# Designing a minibinder against a Leptospira BrnT family toxin

An arginine on a loop marks one edge of the binding site on the target, a BrnT family toxin from Leptospira. Beside it, strands carry a patch of isoleucines and phenylalanines bordered by acidic residues. The binder is a helical protein of 69 residues.

Target sequence: MILWDEAKNNKLKRERGVSFETVEQMILDRKITDIIDTPSGNHPGQESFVIKIQDQYYYVPFKIVDRDIILITIIPTRKLRRRYEK

Starting binder sequence: QLFVELLVIVEELKGAKASGDPEAEERTRAEAREVAERFGLDFEELWRVIREEGYELLRRLAREARAAQ

The predicted pose of the binder on its target:
Amino acid sequence: MILWDEAKNNKLKRERGVSFETVEQMILDRKITDIIDTPSGNHPGQESFVIKIQDQYYYVPFKIVDRDIILITIIPTRKLRRRYEK
Amino acid sequence: QLFVELLVIVEELKGAKASGDPEAEERTRAEAREVAERFGLDFEELWRVIREEGYELLRRLAREARAAQ
Repeated sequence: MILWDEAKNNKLKRERGVSFETVEQMILDRKITDIIDTPSGNHPGQESFVIKIQDQYYYVPFKIVDRDIILITIIPTRKLRRRYEK
Repeated sequence: QLFVELLVIVEELKGAKASGDPEAEERTRAEAREVAERFGLDFEELWRVIREEGYELLRRLAREARAAQ
């Protein structure tokens, strides 16, 4: 399954206008842009989805626990746009 | 959903190889067999691609899905 912390989800909706439900649907529809190593460097071996929502790029760190995908957060990024656009 | 199942398998295989635990790798192989059976895929071909490509398989599938849109 794809799971997340609902309190975090509510904060993301309130503060950033994005939600884990949108990310889940994009994963299921295979609309993700990429899978990369999480950029922060504080999480060796962790991966992030790269997604585009309303002309804005985000990376979404995740982990696997007992065959479930756990979405951690949704972080906006402007620097990755050049990688995926001409 | 096949994409999600493959993502879990790829990450589990990465962990099994990092640990050097042959039982963990064999459990991951068994999971790949179950997924192949559930989705009507050739297991030997699927397992070969998982082992050889890892996360690149998932990136390729996502690129192909976007190109089909």

At the start, binder helix 1 lies across the hydrophobic patch, helix 2 meets target Arg67, and helix 4 runs along target Arg30 to Ile35. All structures and binding outcomes here come from computation, with nothing measured at the bench. Each round alters the parent sequence, meaning the best design so far, and is compared with it.

## Round 1: Glu12→Asp + Tyr55→Gly

Binder Glu12 in helix 1 grazes target Arg67, while Tyr55 in helix 4 rests against target Ile35 and Glu47. With these changes, the binder is expected to bind less tightly, and the parent sequence stays. Asp12 only brushes target Ile64, and Gly55 has no lasting contact. Replacing a ring with glycine probably costs packing and helix stability, though the changes are not separated.

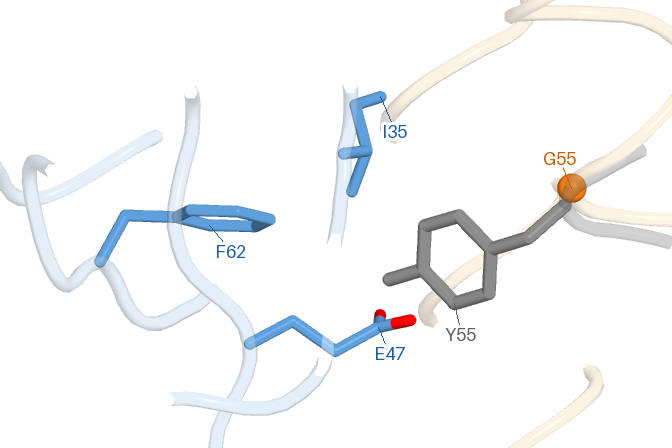
Tyr55→Gly, with the old side chain in gray, the new residue in orange, and target Ile35, Glu47 and Phe62 in blue. The close-ups each come from a single predicted structure, whose polar contacts are dashed; the text goes by what most predictions agree on, which may be fewer bonds.

## Round 2: Glu31→Phe

Binder Glu31 in helix 2 lies against target Arg67 and forms a salt bridge with it. The binder with Glu31→Phe is predicted to outbind the parent sequence by a wide margin, and replaces it. Phe31 still contacts the arginine, while binder Glu12 takes over the salt bridge. Aromatic rings pair well with arginine's flat, charged end, so target Arg67 likely benefits from having both a ring and an acid nearby.

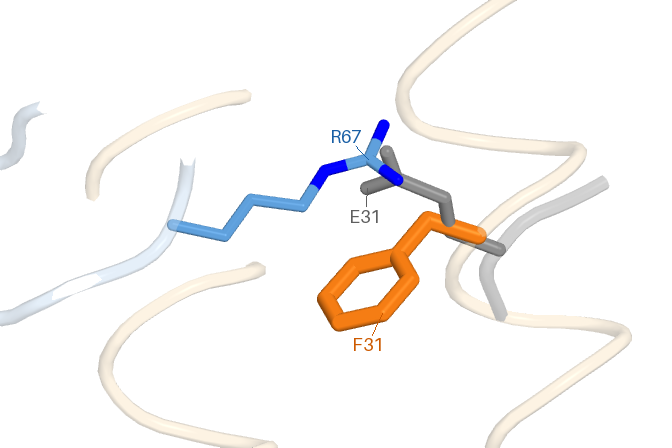
Glu31→Phe beside target Arg67.

## Round 3: Leu7→Arg

Binder Leu7 in helix 1 nestles among target Phe49, Phe62 and Ile69. The predicted outcome is a large loss of affinity, and the change is dropped. No reliable bound arrangement emerges, plausibly because burying a charge in this nonpolar patch is too costly.

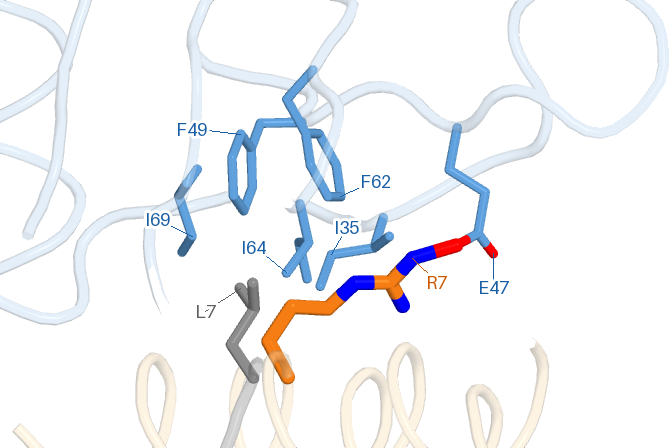
Leu7→Arg with target residues including Phe49, Phe62 and Ile69.

## Round 4: Phe31→Arg + Leu58→Arg

Binder Phe31 leans on target Arg67, and Leu58 in helix 4 covers target Ile35. Following these changes, the target is expected to be bound far more weakly than by the parent sequence, which is kept. The binder cannot be placed with confidence. Arg31 may repel target Arg67, and Arg58 may suit the isoleucine poorly; either could be responsible.

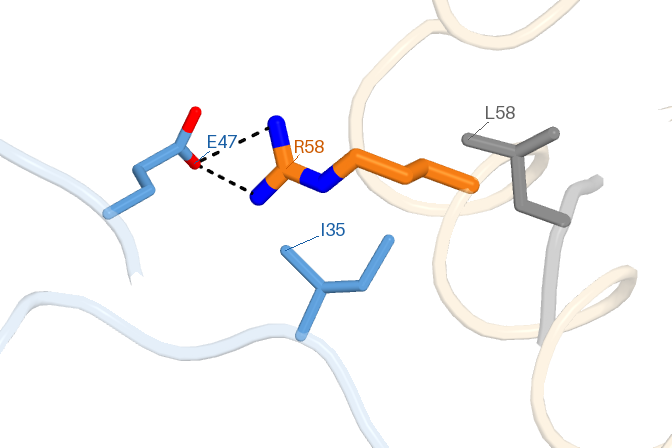
Leu58→Arg near target Ile35 and Glu47.

## Round 5: Leu7→Tyr + Lys14→Phe

Binder Leu7 occupies the hydrophobic patch, and Lys14, further along helix 1, makes a salt bridge with target Glu47. With this pair, the binder is expected to bind much less tightly, so neither is kept. The modelled placement is too uncertain to assign contacts. Tyrosine may be too bulky for the patch, and phenylalanine cannot replace lysine's charge.

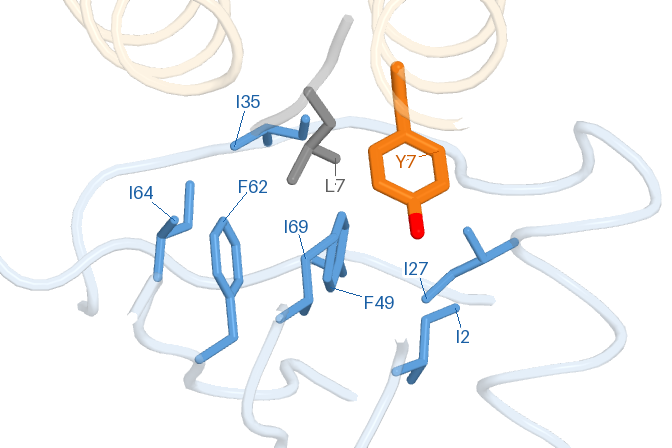
Leu7→Tyr with target residues including Ile35, Phe49, Phe62 and Ile69.

## Round 6: Phe3→Leu

Binder Phe3, early in helix 1, touches target Ile27, Arg30 and Ile32. The binder with Phe3→Leu is predicted to fall far short of the parent sequence and is set aside. Leu3 holds no stable contact. Hydrophobicity alone seems insufficient here, where the ring's reach and breadth probably matter.

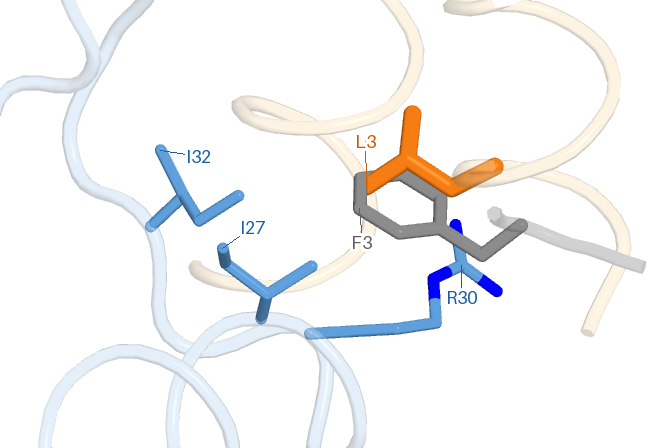
Phe3→Leu beside target Ile27, Arg30 and Ile32.

## Round 7: Gln1→Asn + Leu7→Glu

Binder Gln1, at the chain's tip, touches target Leu28 and hydrogen-bonds to its backbone, while Leu7 meets target Phe49, Phe62 and Ile69. The computed outcome is a large loss of affinity, and the parent sequence stands. Both new residues keep these partners, so contacts alone do not explain the result. The likely cost is stripping water from Glu7's carboxylate in nonpolar surroundings.

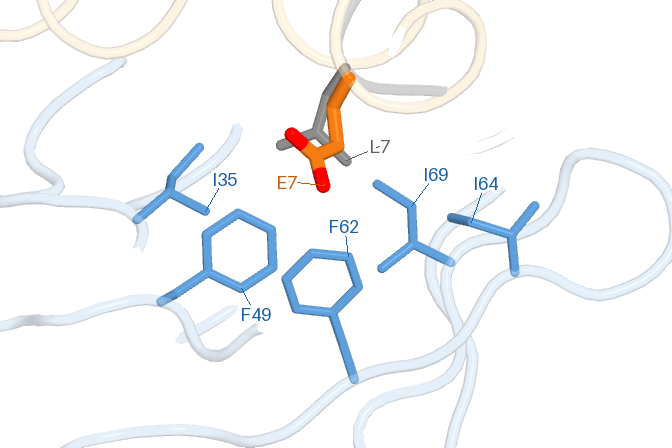
Leu7→Glu with target residues including Phe49, Phe62 and Ile69.

## Round 8: Gln1→Arg + Phe3→Leu

Binder Gln1 engages target Leu28, and Phe3 spans target Ile27, Arg30 and Ile32. Following these changes, the target is predicted to be held far more weakly, and both are discarded. Arg1 preserves the glutamine's contacts, but Leu3 only skims target Arg30, and binder Val8 leaves target Ile69. Phe3→Leu causes a large predicted loss alone, so it could account for this one.

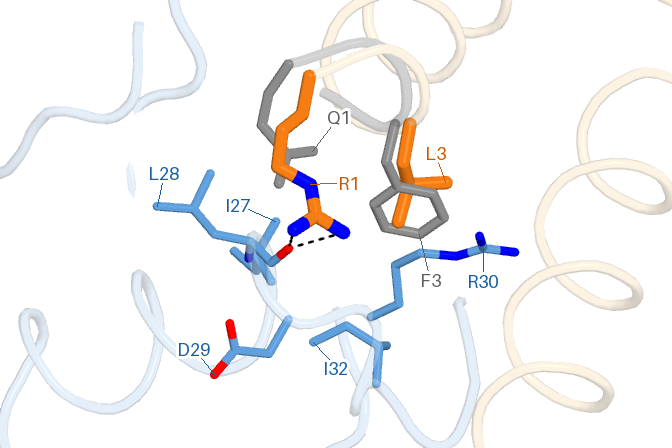
Gln1→Arg + Phe3→Leu alongside target Ile27, Leu28, Asp29, Arg30 and Ile32.

## Round 9: Leu61→Ala + Ala62→Gly

In binder helix 4, Leu61 lightly touches target Arg30, and Ala62 grazes target Arg30 and Ile32. With both shortened, the binder is expected to bind much less tightly, and the parent sequence remains. The new residues just reach target Arg30, while binder Phe3, Val8 and Leu58 lose packing against target Ile32, Ile64 and Ile35, respectively. Such scattered effects suggest a loosened or shifted helix bundle.

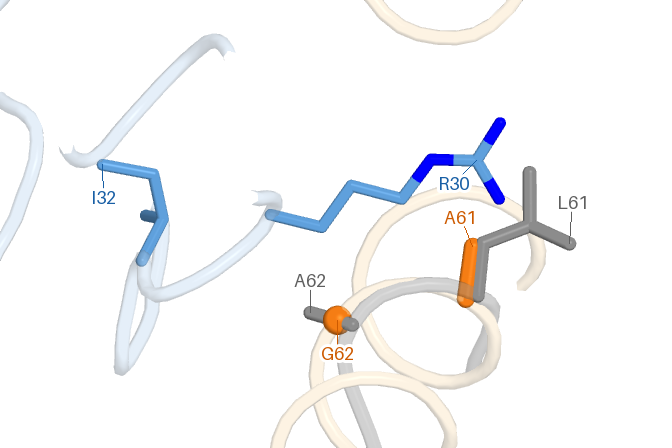
Leu61→Ala + Ala62→Gly near target Arg30 and Ile32.

## Round 10: Tyr55→Trp + Arg59→Glu

Binder Tyr55 rests on target Ile35 and Glu47. One turn along, Arg59 forms a salt bridge with target Asp34 and a hydrogen bond to the backbone of target Ile35. The binder with these changes is predicted to underperform the parent sequence badly and is dropped. Trp55 keeps the tyrosine's contacts, but Glu59 faces the target's aspartate, and binder Leu58 slips off target Ile35. Charge repulsion is a likely cause, although tryptophan's bulk may contribute.

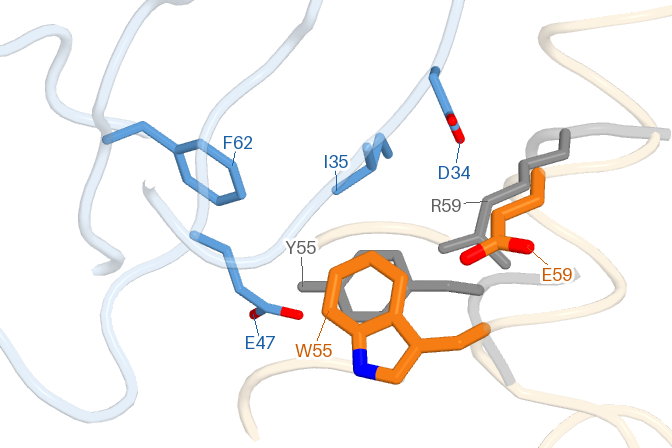
Tyr55→Trp + Arg59→Glu with target Asp34, Ile35, Glu47 and Phe62.

## Round 11: Glu12→Ser + Leu58→Ser

Binder Glu12 pairs with target Arg67, and Leu58 covers target Ile35. The prediction is a large drop in affinity, so neither change carries forward. Ser12 scarcely reaches target Ile64, Ser58 has no steady partner, and binder Leu7 and Val8 lose part of their packing. Because binder Glu34 picks up the salt bridge to target Arg67, lost hydrophobic contact seems the likelier explanation.

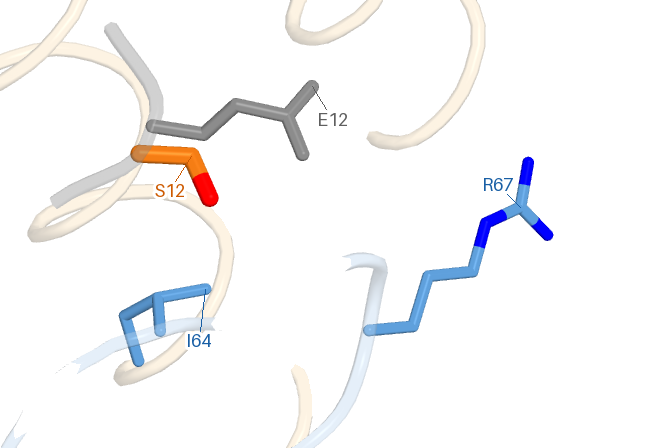
Glu12→Ser near target Ile64 and Arg67.

## Round 12: Arg59→Pro

Binder Arg59 holds target Asp34 and the backbone of target Ile35. Following Arg59→Pro, the target is expected to be bound far less well than by the parent sequence, which stays. Pro59 makes no lasting contact, and binder Phe3 and Arg66 lose their hold on target Ile32. Proline removes the charge and hydrogen-bond donors, and probably distorts helix 4 too.

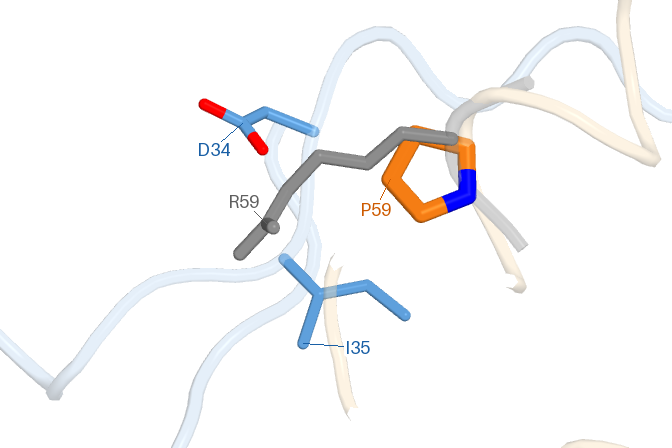
Arg59→Pro beside target Asp34 and Ile35.

## Round 13: Leu7→Tyr

Binder Leu7 sits against target Phe49, Phe62 and Ile69. With Leu7→Tyr alone, the binder is expected to bind much less tightly, and the change is rejected. Tyr7 meets target Ile35 and Phe49 instead, and binder Phe3 comes away from target Ile27 and Ile32. The larger, hydroxyl-tipped ring apparently cannot fit leucine's place and disturbs the seating of helix 1.

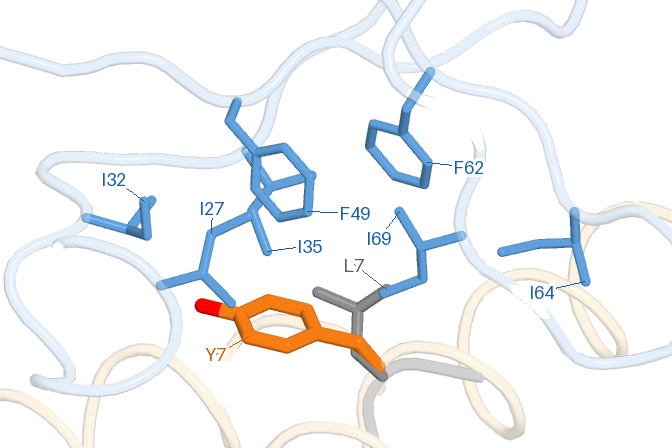
Leu7→Tyr with target residues including Ile27, Ile32, Ile35 and Phe49.

## Round 14: Glu11→Phe + Ala62→Leu

Binder Glu11 in helix 1 touches target Ile64 and lies near the like-charged target Glu47, while binder Ala62 brushes target Arg30 and Ile32. The binder with these changes is predicted to outbind the parent sequence, and both carry forward. Phe11 settles against target Ile35, Glu47 and Phe62, and Leu62 reaches target Arg30, Ile32, Asp34 and Ile35. Added packing and relief of repulsion probably outweigh some contact lost by binder Phe3, Val8 and Tyr55, but neither change can be credited alone.

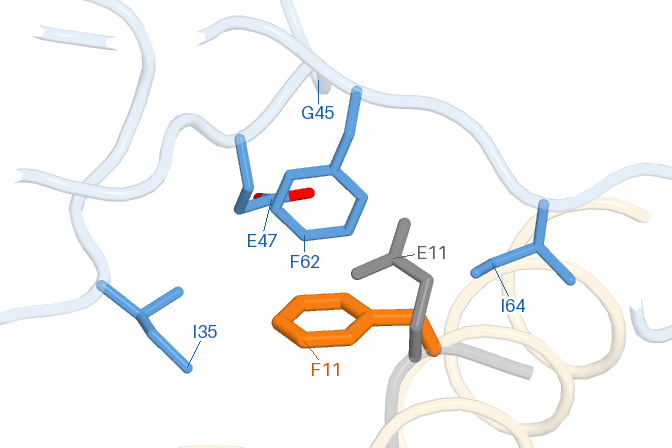
Glu11→Phe with target residues including Ile35, Glu47, Phe62 and Ile64.

## Round 15: Phe31→Met + Arg66→Glu

Binder Phe31 lies against target Arg67, and Arg66, late in helix 4, hydrogen-bonds to the backbone of target Ile32 and Thr33. The predicted outcome is a loss of affinity, leaving the parent sequence unchanged. Met31 still touches the target's arginine, whose salt bridge moves from binder Glu12 to binder Glu34, but Glu66 finds no stable partner. Losing the ring, the backbone hydrogen bonds or both may be responsible.

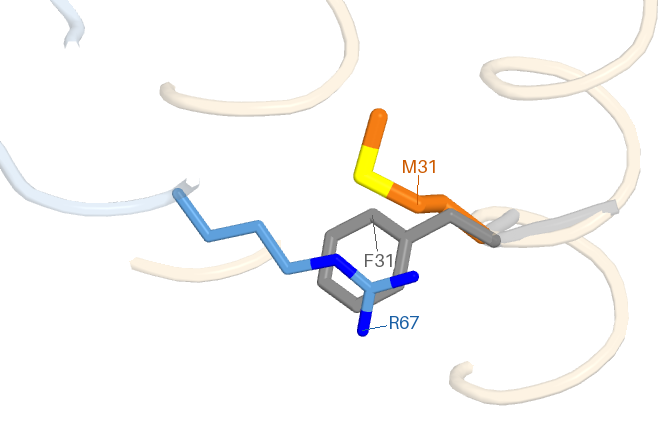
Phe31→Met beside target Arg67.

## Round 16: Arg59→Pro

In the current parent sequence, binder Arg59 forms a salt bridge with target Asp34. Following this change, the target is predicted to be bound less well, and proline is again discarded. Pro59 hardly touches the aspartate, and binder Asn-free helix neighbours Tyr55, Leu62 and Arg66 each lose contact with part of the target, again suggesting a disturbed helix 4.

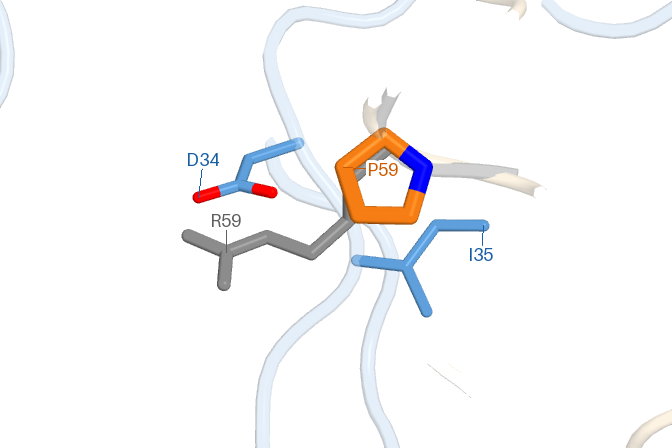
Arg59→Pro near target Asp34 and Ile35.

## Round 17: Glu12→Arg + Tyr55→Asn

Binder Glu12 forms a salt bridge with target Arg67, and Tyr55 now hydrogen-bonds to target Asp37. With these changes, the binder is expected to bind more tightly and becomes the parent sequence. Arg12 lies on target Ile64 and engages target Asp66 through a salt bridge and a backbone hydrogen bond. Asn55 hydrogen-bonds to the backbone of target Ile35, while binder Lys14 and Glu34 gain salt bridges to target Asp37 and Arg67, respectively. Together these links likely offset placing Arg12 near the target's arginine.

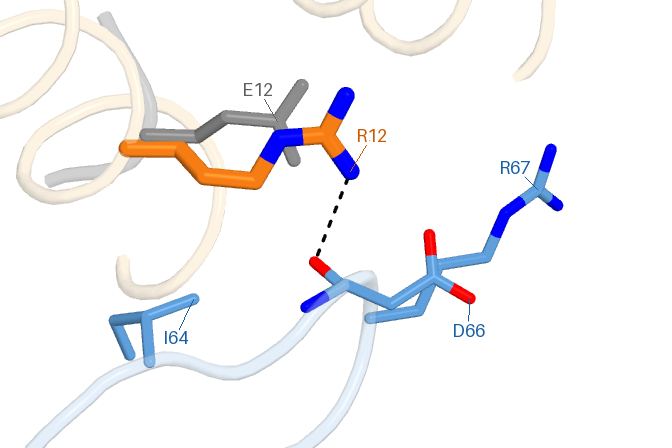
Glu12→Arg with target Ile64, Asp66 and Arg67.

## Round 18: Leu62→Arg + Arg66→Lys

Binder Leu62 rests on target Arg30 and Ile32, and Arg66 hydrogen-bonds to that isoleucine's backbone. The binder with this pair is predicted to underperform the parent sequence and is not kept. Arg62 touches target Ile32 and takes over the hydrogen bond, but Lys66 has no steady contact, and binder Asn55 and Leu58 release target Ile35. Helix 4 may sit less well along the strand.

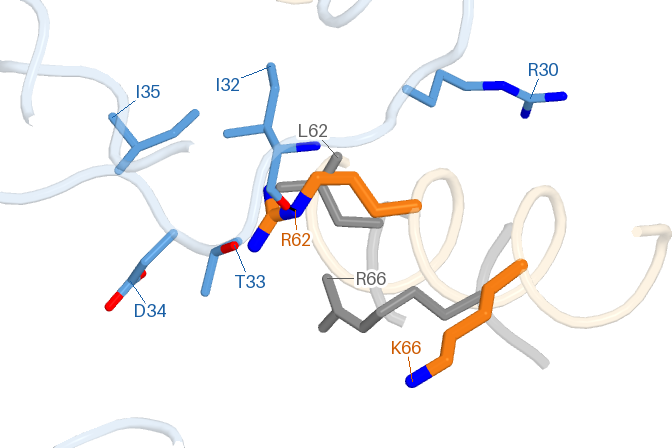
Leu62→Arg + Arg66→Lys alongside target Arg30, Ile32, Thr33, Asp34 and Ile35.

## Round 19: Gln1→Asp + Arg59→Ala

Binder Gln1 hydrogen-bonds to the backbone of target Leu28, and Arg59 engages target Asp34 and the backbone of target Ile35. The computed outcome is a loss of affinity, so the parent sequence stands. Asp1 trades its hydrogen bond for a salt bridge with target Arg30, Ala59 makes no lasting contact, and binder Asn55 loses its backbone hydrogen bond. Since alanine suits helices, the arginine's own contacts probably matter, though Asp1 may share the blame.

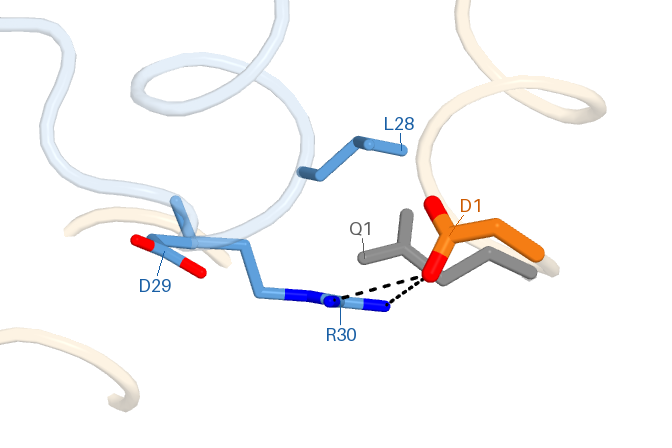
Gln1→Asp near target Leu28, Asp29 and Arg30.

## The final design and what the target wants

The best design comes from round 17 and carries Glu11→Phe + Glu12→Arg + Glu31→Phe + Tyr55→Asn + Ala62→Leu. It is predicted to bind far better than the starting design, with a confidently modelled interface.

Final binder sequence: QLFVELLVIVFRLKGAKASGDPEAEERTRAFAREVAERFGLDFEELWRVIREEGNELLRRLLREARAAQ

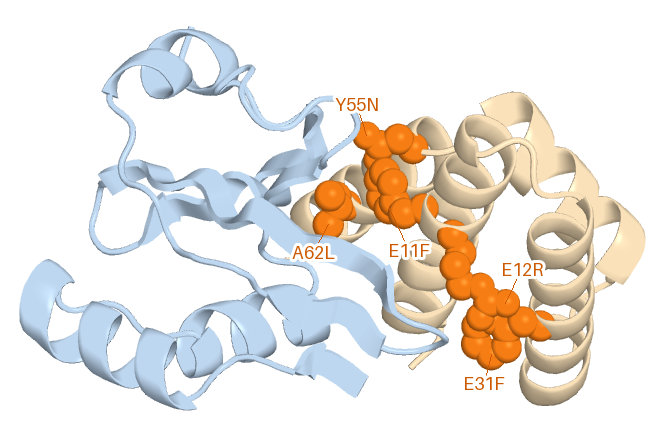
The final complex, with the target in pale blue, the binder in pale orange, and side chains that differ from the start as orange spheres.

The predictions favor a hydrophobic face on binder helix 1: leucine at position 7 against target Phe49, Phe62 and Ile69, with Val8 alongside and phenylalanine at position 3 near target Arg30. On helix 2, they favor phenylalanine at position 31 against target Arg67, the only gain traced to a single change, with an acid nearby for the salt bridge.

Along binder helix 4, the favored pattern combines leucine at position 58 over target Ile35 with arginines at 59 and 66, which reach target Asp34 and the neighboring backbone. Binder Phe11 and Leu62 are favored as a pair that extends packing, and binder Arg12 and Asn55 as a pair that adds polar links to target Asp66 and the backbone of target Ile35.

The predictions argue against charge or tyrosine at binder position 7, leucine at 3 and proline at 59. With less certainty, because the changes come in pairs, they also disfavor polar residues at 58, glycine or arginine at 62, and giving up the arginines at 59 and 66.